# Mutational analysis of a minibinder against a Peronosporaceae ubiquitin-like domain-containing protein

The target was a ubiquitin-like domain-containing protein from Peronosporaceae.

Target sequence: MSEEVPPTTDATNGEDKKKAEAITIRVKDQSGEETFFKVKPNTKMDKIFSAYAQRKGVPAAALRFLLDGTRISGDQTPKMLELEDQDQIDCALEQVGGFRC

Starting binder sequence: SEAAKKMIAKILKSTAIIRMNLSTSMLQAIRERMARAKKRAEEGEKEEAEKELKELKELKKEVKAIYRANLEIIAELERANQ

Modelled complex:
Amino acid sequence: MSEEVPPTTDATNGEDKKKAEAITIRVKDQSGEETFFKVKPNTKMDKIFSAYAQRKGVPAAALRFLLDGTRISGDQTPKMLELEDQDQIDCALEQVGGFRC
Amino acid sequence: SEAAKKMIAKILKSTAIIRMNLSTSMLQAIRERMARAKKRAEEGEKEEAEKELKELKELKKEVKAIYRANLEIIAELERANQ
């Protein structure tokens, strides 16, 4: 199933009793492939990172996530990052920082 | 000529990297300013904070577009350089 063409309508009625203000976040990898996540503003980002890593079949520790070029941590939330609907997060391979030998 | 195309591509890639890095710094600064303005709105300075938030949201959209355009240029140039 490809995430480039979301078939879902914007109105999801199954859970509207919660008055959720969920937003859709777009995670784009180095190949340009986008994966969409619908999340609430108080959801910890590590839930998104873990779900993404599992979908890609890699450990989450192998990935880093960037918001507009700035690294974000799993302890942050969309509310803390002031993410808006359709905001893009870039995913890249974790560099082995400082390892030169 | 192909040699001229390669030289131009290298210059374009360097320029795009600089623009992308600048855009990232600008977006980080905008995000921080928006967080402070949102806090001021909650603390009672509503009119000024909401005006600033609106202006910052518009600027954020423009800088994000610049960031994305340069990221795409880099990606295209890297594909061409394989």

All structures and outcomes below were computed predictions, not laboratory measurements.

## The two binder helices

Mutating binder leucine 27 to arginine, methionine 34 to histidine and tyrosine 67 to asparagine was predicted to reduce affinity relative to the starting design. Neither sequence could be placed reliably on the target, so contacts offered no explanation. The starting design remained the parent sequence, the best design so far and the basis for the next mutant.

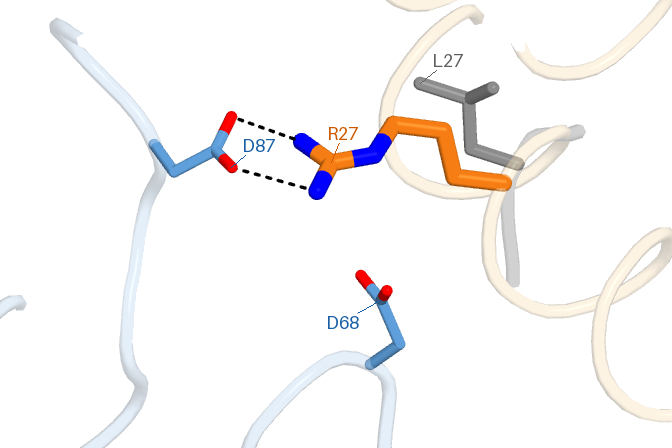
Leucine 27 to arginine near target Asp68 and Asp87, with the old binder laid onto the new pose (old side chain gray, new one orange, target residues blue). Here and below, any dashes link polar atoms that lie close in one sampled model; a bond that most other predictions lack is treated as absent in the text.

Changing methionine 34 to isoleucine and leucine 71 to lysine left the binder's predicted hold tighter than that of the parent sequence. A defined binding mode emerged, in which Lys71 on helix 2 formed a salt bridge with target Asp90 and Ile34 on helix 1 grazed target Glu82. The charge pair may have helped orient the binder, although neither mutation was tested alone. Both were carried forward.

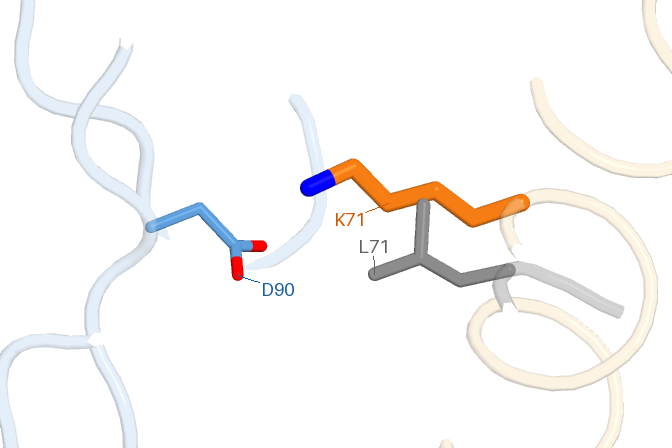
Leucine 71 to lysine, with target Asp90.

## The surface around target Asp68

The binder was altered by mutating leucine 27 to histidine and alanine 35 to arginine, and its modelled grip loosened. His27 rested against target Asp68 as leucine had, whereas Arg35 gave up alanine's marginal contact with target Glu82. Binder Arg31 also lost its salt bridge to target Asp68, an indirect effect that may explain the decline. The parent sequence was retained.

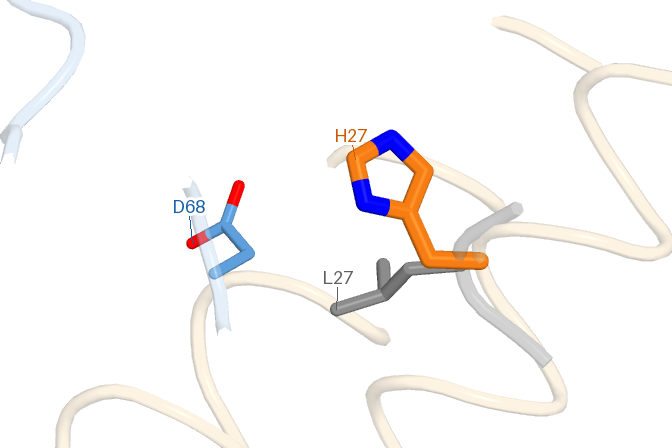
Leucine 27 to histidine, with target Asp68.

With glutamine 28 changed to tyrosine, arginine 31 to proline and lysine 60 to methionine, the complex was predicted to be far less tight than with the parent sequence. Previously, Gln28 had brushed target Thr70, Arg31 had lain against target Leu67 and paired with Asp68, and Lys60 had paired with target Glu84. The mutant had no reliable placement and was discarded. Lost positive charge and a helix-disrupting proline were both plausible causes.

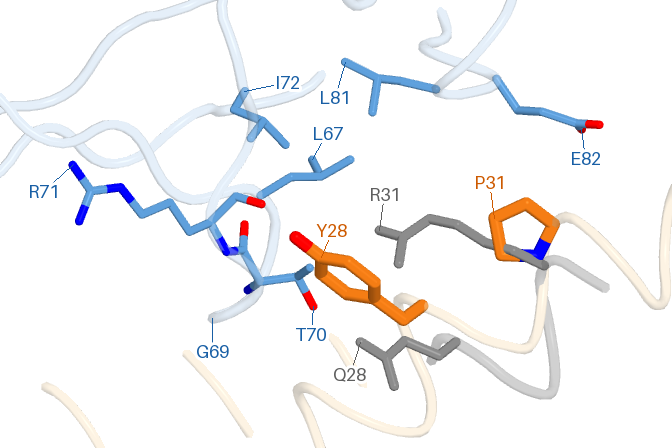
Glutamine 28 to tyrosine and arginine 31 to proline, laid onto the earlier pose near target residues including Leu67, Thr70 and Glu82.

The mutant combining leucine 27 to glutamate with lysine 60 to glutamate was a far weaker predicted binder than the parent sequence. Its position on the target became uncertain, and it was dropped. Leu27 had packed against target Asp68 and Lys60 had bridged to target Glu84, so both new carboxylates probably met repulsion.

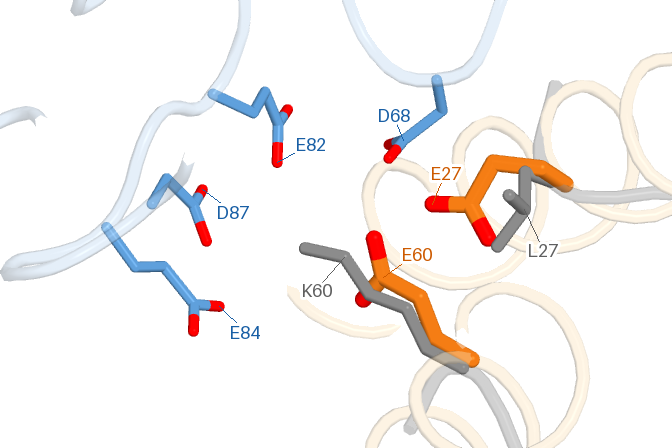
Lysine 60 to glutamate and leucine 27 to glutamate, laid onto the earlier pose beside target Asp68, Glu82, Glu84 and Asp87.

The binder bearing lysine 64 to arginine and tyrosine 67 to lysine was expected to stick far worse than the parent sequence. Lys64 had packed and paired with target Asp68, while Tyr67 had covered target Asp68 and Gly69 and hydrogen-bonded to the Gly69 backbone. No dependable binding mode remained despite the added positive charge, suggesting that side-chain shape also mattered. Neither mutation was kept.

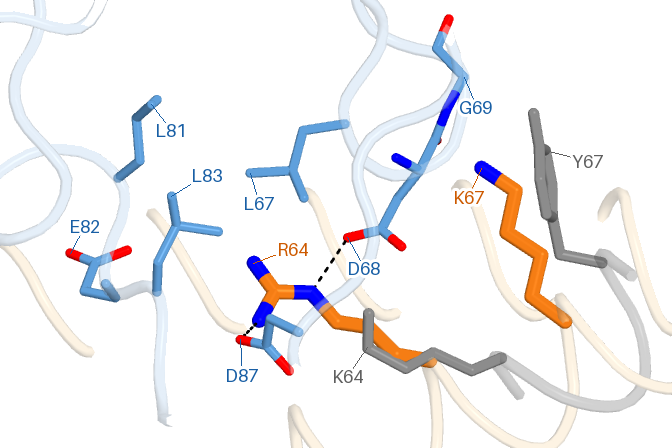
Lysine 64 to arginine and tyrosine 67 to lysine, with target residues including Asp68, Gly69 and Asp87.

Mutating threonine 24 to isoleucine and lysine 71 to leucine was predicted to reduce affinity greatly. In the parent sequence, Thr24 had hydrogen-bonded to the backbone of target Asp68 and rested on Gly69, and Lys71 had paired with target Asp90. Hydrocarbon side chains can make neither polar interaction, which may be why the mutant lacked a settled position. It was set aside.

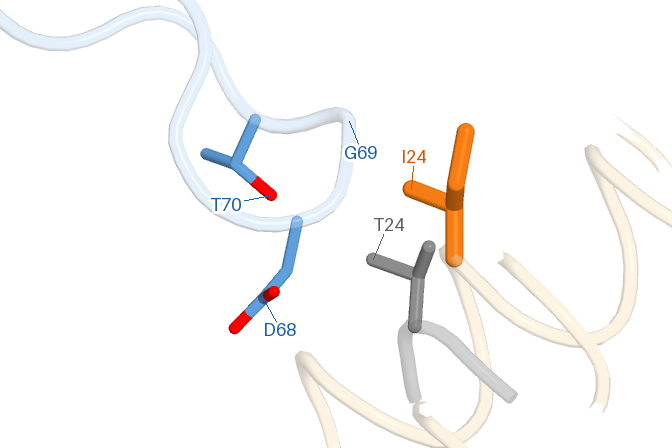
Threonine 24 to isoleucine, with target Asp68, Gly69 and Thr70.

Changing leucine 27 to lysine and lysine 64 to asparagine left the computed hold far looser than that of the parent sequence. Both original residues had packed against target Asp68, with Lys64 adding a salt bridge, whereas the mutant could not be positioned with confidence. A lysine at 27 apparently could not stand in for the one at 64, and the parent sequence stood.

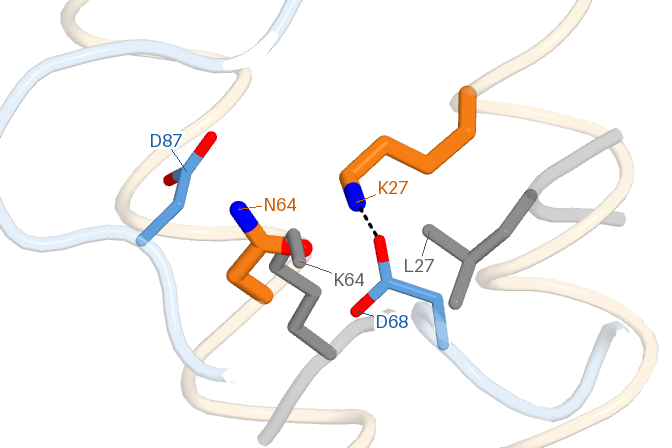
Lysine 64 to asparagine and leucine 27 to lysine, with target Asp68 and Asp87.

## Helix 1 opposite target Thr70 and Glu82

The binder was altered by mutating glutamine 28 to glutamate, and its predicted grip tightened. Glutamine had only skimmed target Thr70, whereas glutamate packed against it and formed a hydrogen bond. The two side chains are similar in size, so the gain probably reflected the carboxylate being a better hydrogen-bond acceptor. Glu28 entered the parent sequence.

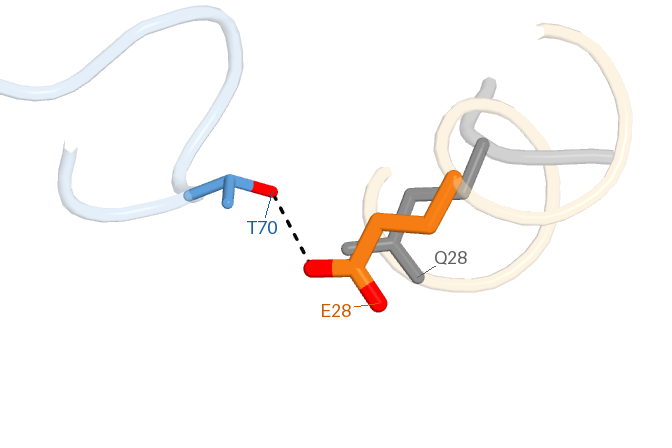
Glutamine 28 to glutamate, with target Thr70.

With alanine 35 changed to lysine and lysine 38 to tyrosine, the modelled complex was much less tight than with the parent sequence. Ala35 had no stable contact at this stage, but Lys38 had formed a salt bridge with target Glu82. Losing that pair was the likelier, though unproven, reason that the binding mode became undefined. The mutant was not retained.

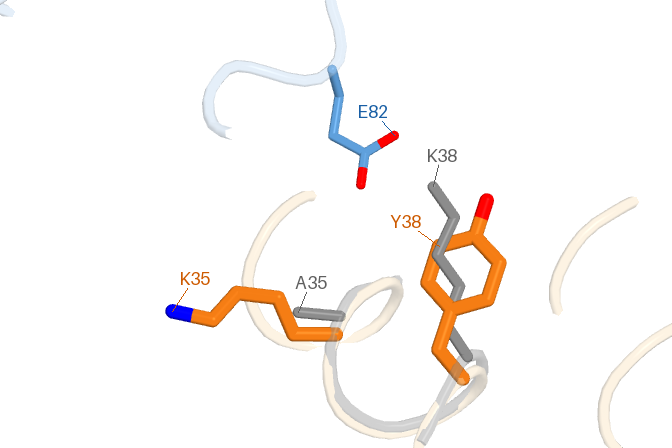
Lysine 38 to tyrosine and alanine 35 to lysine, laid onto the earlier pose beside target Glu82.

The glutamate 28 to alanine mutant, set against the parent sequence, was a weaker predicted binder. Alanine lost both the hydrogen bond and the packing with target Thr70, consistent with a need for reach and polarity here. Glu28 stayed.

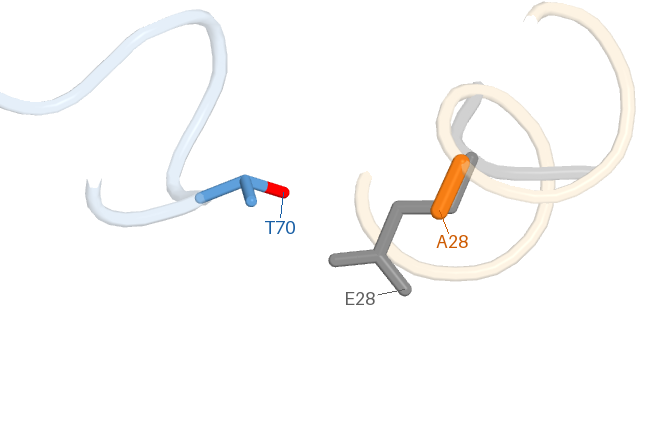
Glutamate 28 to alanine, with target Thr70.

## Target Asp68 and the strand bearing Gln88 and Asp90

The binder bearing arginine 31 to aspartate, arginine 68 to lysine and lysine 71 to leucine was predicted to stick far worse than the parent sequence. It had no trustworthy placement and was discarded. Binder Arg68 had made no lasting contact, and Lys71 by then only grazed target Asp90, but Arg31 had engaged target Leu67 and Asp68. Reversing its charge beside that aspartate was a plausible cause, although it was not isolated.

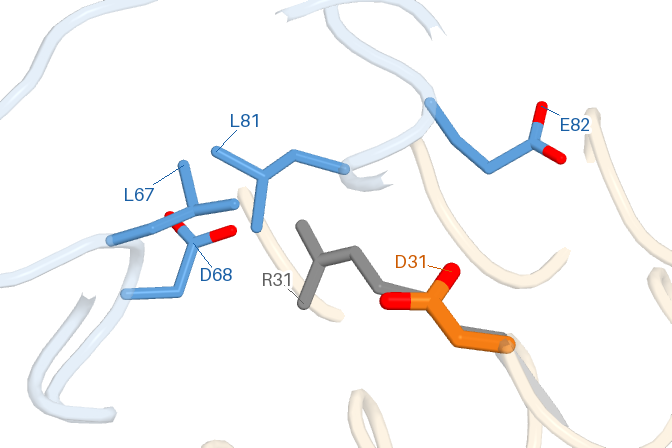
Arginine 31 to aspartate, laid onto the earlier pose beside target Leu67, Asp68, Leu81 and Glu82.

Mutating lysine 71 to asparagine was predicted to reduce affinity relative to the parent sequence. Either residue only brushed target Asp90, so the local contact did not explain the result. Elsewhere, binder Thr24 and Glu28 stopped packing against target Thr70, and Lys60 lost its salt bridge to target Glu84, perhaps because the binder shifted. Lys71 was kept.

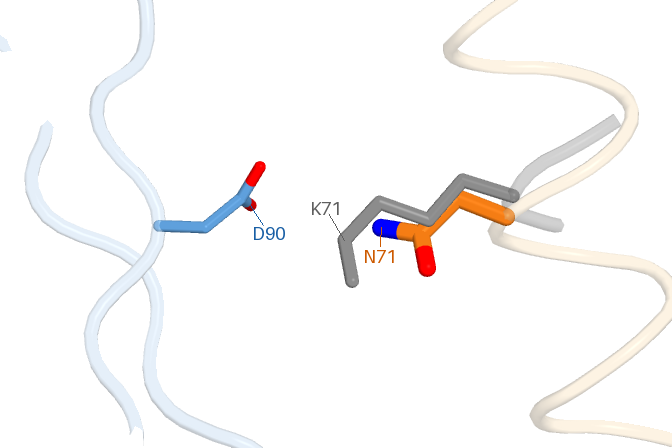
Lysine 71 to asparagine, with target Asp90.

Changing binder arginine 68 to lysine left the predicted hold about as it was. Neither basic side chain engaged the target consistently, and new packing of binder Ile34 against target Glu82 brought no evident benefit. The parent sequence kept Arg68.

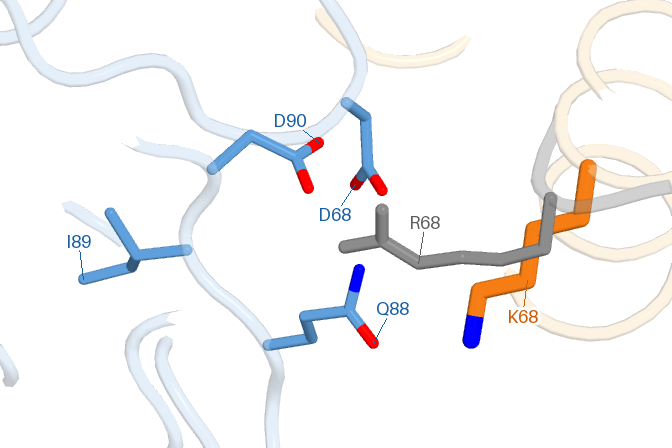
Binder arginine 68 to lysine, with target Asp68, Gln88, Ile89 and Asp90.

The binder was altered by mutating leucine 27 to asparagine, lysine 38 to arginine and lysine 64 to tyrosine, and its computed grip loosened sharply. Leu27 and Lys64 had lain against target Asp68, Lys64 had bridged to target Asp68 and Asp87, and Lys38 had paired with target Glu82. Arginine preserved the charge at 38, so the other two changes seemed more suspect, but without a reliable structure this remained uncertain. None was carried forward.

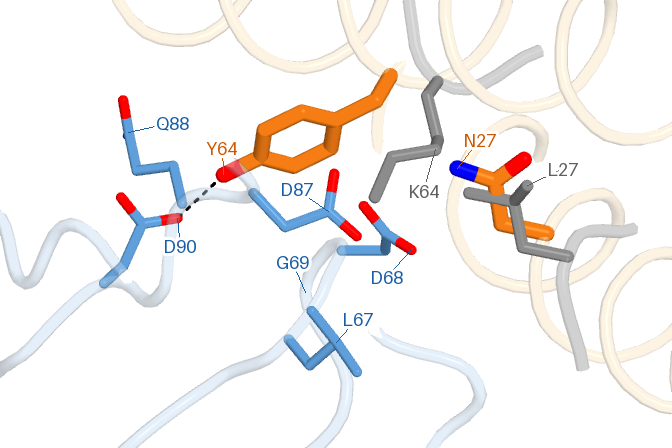
Lysine 64 to tyrosine and leucine 27 to asparagine, with target residues including Asp68 and Asp87.

With binder arginine 68 changed to tyrosine, the complex was predicted to be tighter than with the parent sequence. Where arginine had found no steady partner, tyrosine hydrogen-bonded to target Asp68 and packed against target Gln88. Its rigid ring probably supplied a packing surface while holding the hydroxyl near the carboxylate. Binder Ile34 also settled against target Glu82, though it had done so in the lysine mutant without benefit. Tyr68 was adopted.

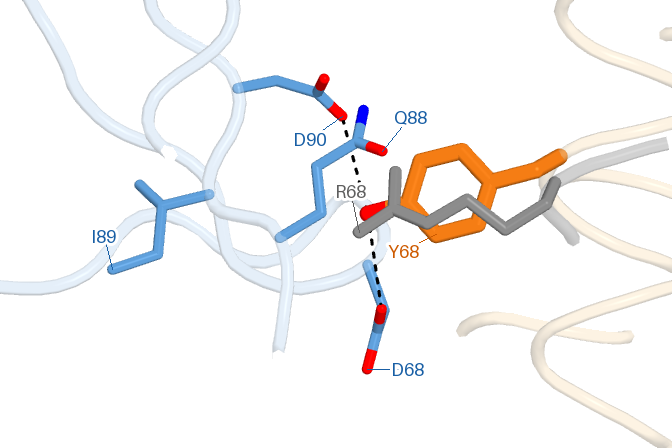
Binder arginine 68 to tyrosine, with target Asp68, Gln88, Ile89 and Asp90.

## The region around target Met80 and Glu82

The mutant combining serine 25 to proline, alanine 35 to lysine and alanine 69 to glycine was a stronger predicted binder than the parent sequence. Ala35 had scarcely reached target Glu82, whereas Lys35 packed against target Met80 and Glu82 and hydrogen-bonded to the Met80 backbone. Binder positions 25 and 69 made no stable target contact before or after. The reach of lysine was thus a likely explanation, although contributions from proline and glycine could not be excluded. All three were retained.

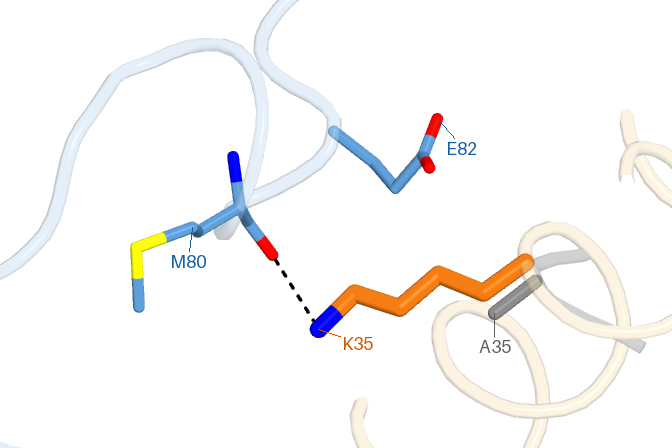
Alanine 35 to lysine, with target Met80 and Glu82.

## The whole interface

This mutant was the best design overall, with a confidently modelled interface and far better predicted binding than the starting design.

Final binder sequence: SEAAKKMIAKILKSTAIIRMNLSTPMLEAIRERIKRAKKRAEEGEKEEAEKELKELKELKKEVKAIYYGNKEIIAELERANQ

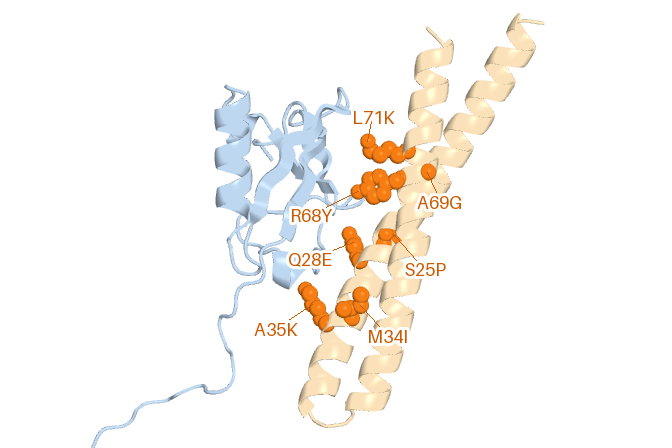
The final complex, with the target pale blue, the binder pale orange and side chains that differ from the start as orange spheres.

The predictions favored long basic side chains facing the target's acidic loops: binder Arg31 and Lys64 at target Asp68, Lys64 also at Asp87, Lys38 at Glu82, and Lys60 at Glu84. Binder Lys71 was preferred to asparagine, although its salt bridge to target Asp90 did not persist.

They also favored close packing and hydrogen bonds around target Asp68 to Thr70. The binder supplied these through a small hydroxyl-bearing Thr24, an aliphatic Leu27, a carboxylate at Glu28 and the phenolic rings of Tyr67 and Tyr68. Binder Ile34 and Lys35 extended the packing to target Glu82, with Lys35 also reaching Met80.

The predictions disfavored shortening binder residue 28 to alanine. On the less direct evidence of combined mutations, they also disfavored acidic residues at binder positions 27, 31 and 60, proline at 31, loss of the salt-bridging lysines, and replacement of Thr24 or Tyr67. Positive charge alone appeared insufficient, since glutamate was preferred opposite target Thr70, and tyrosine outperformed arginine at binder position 68.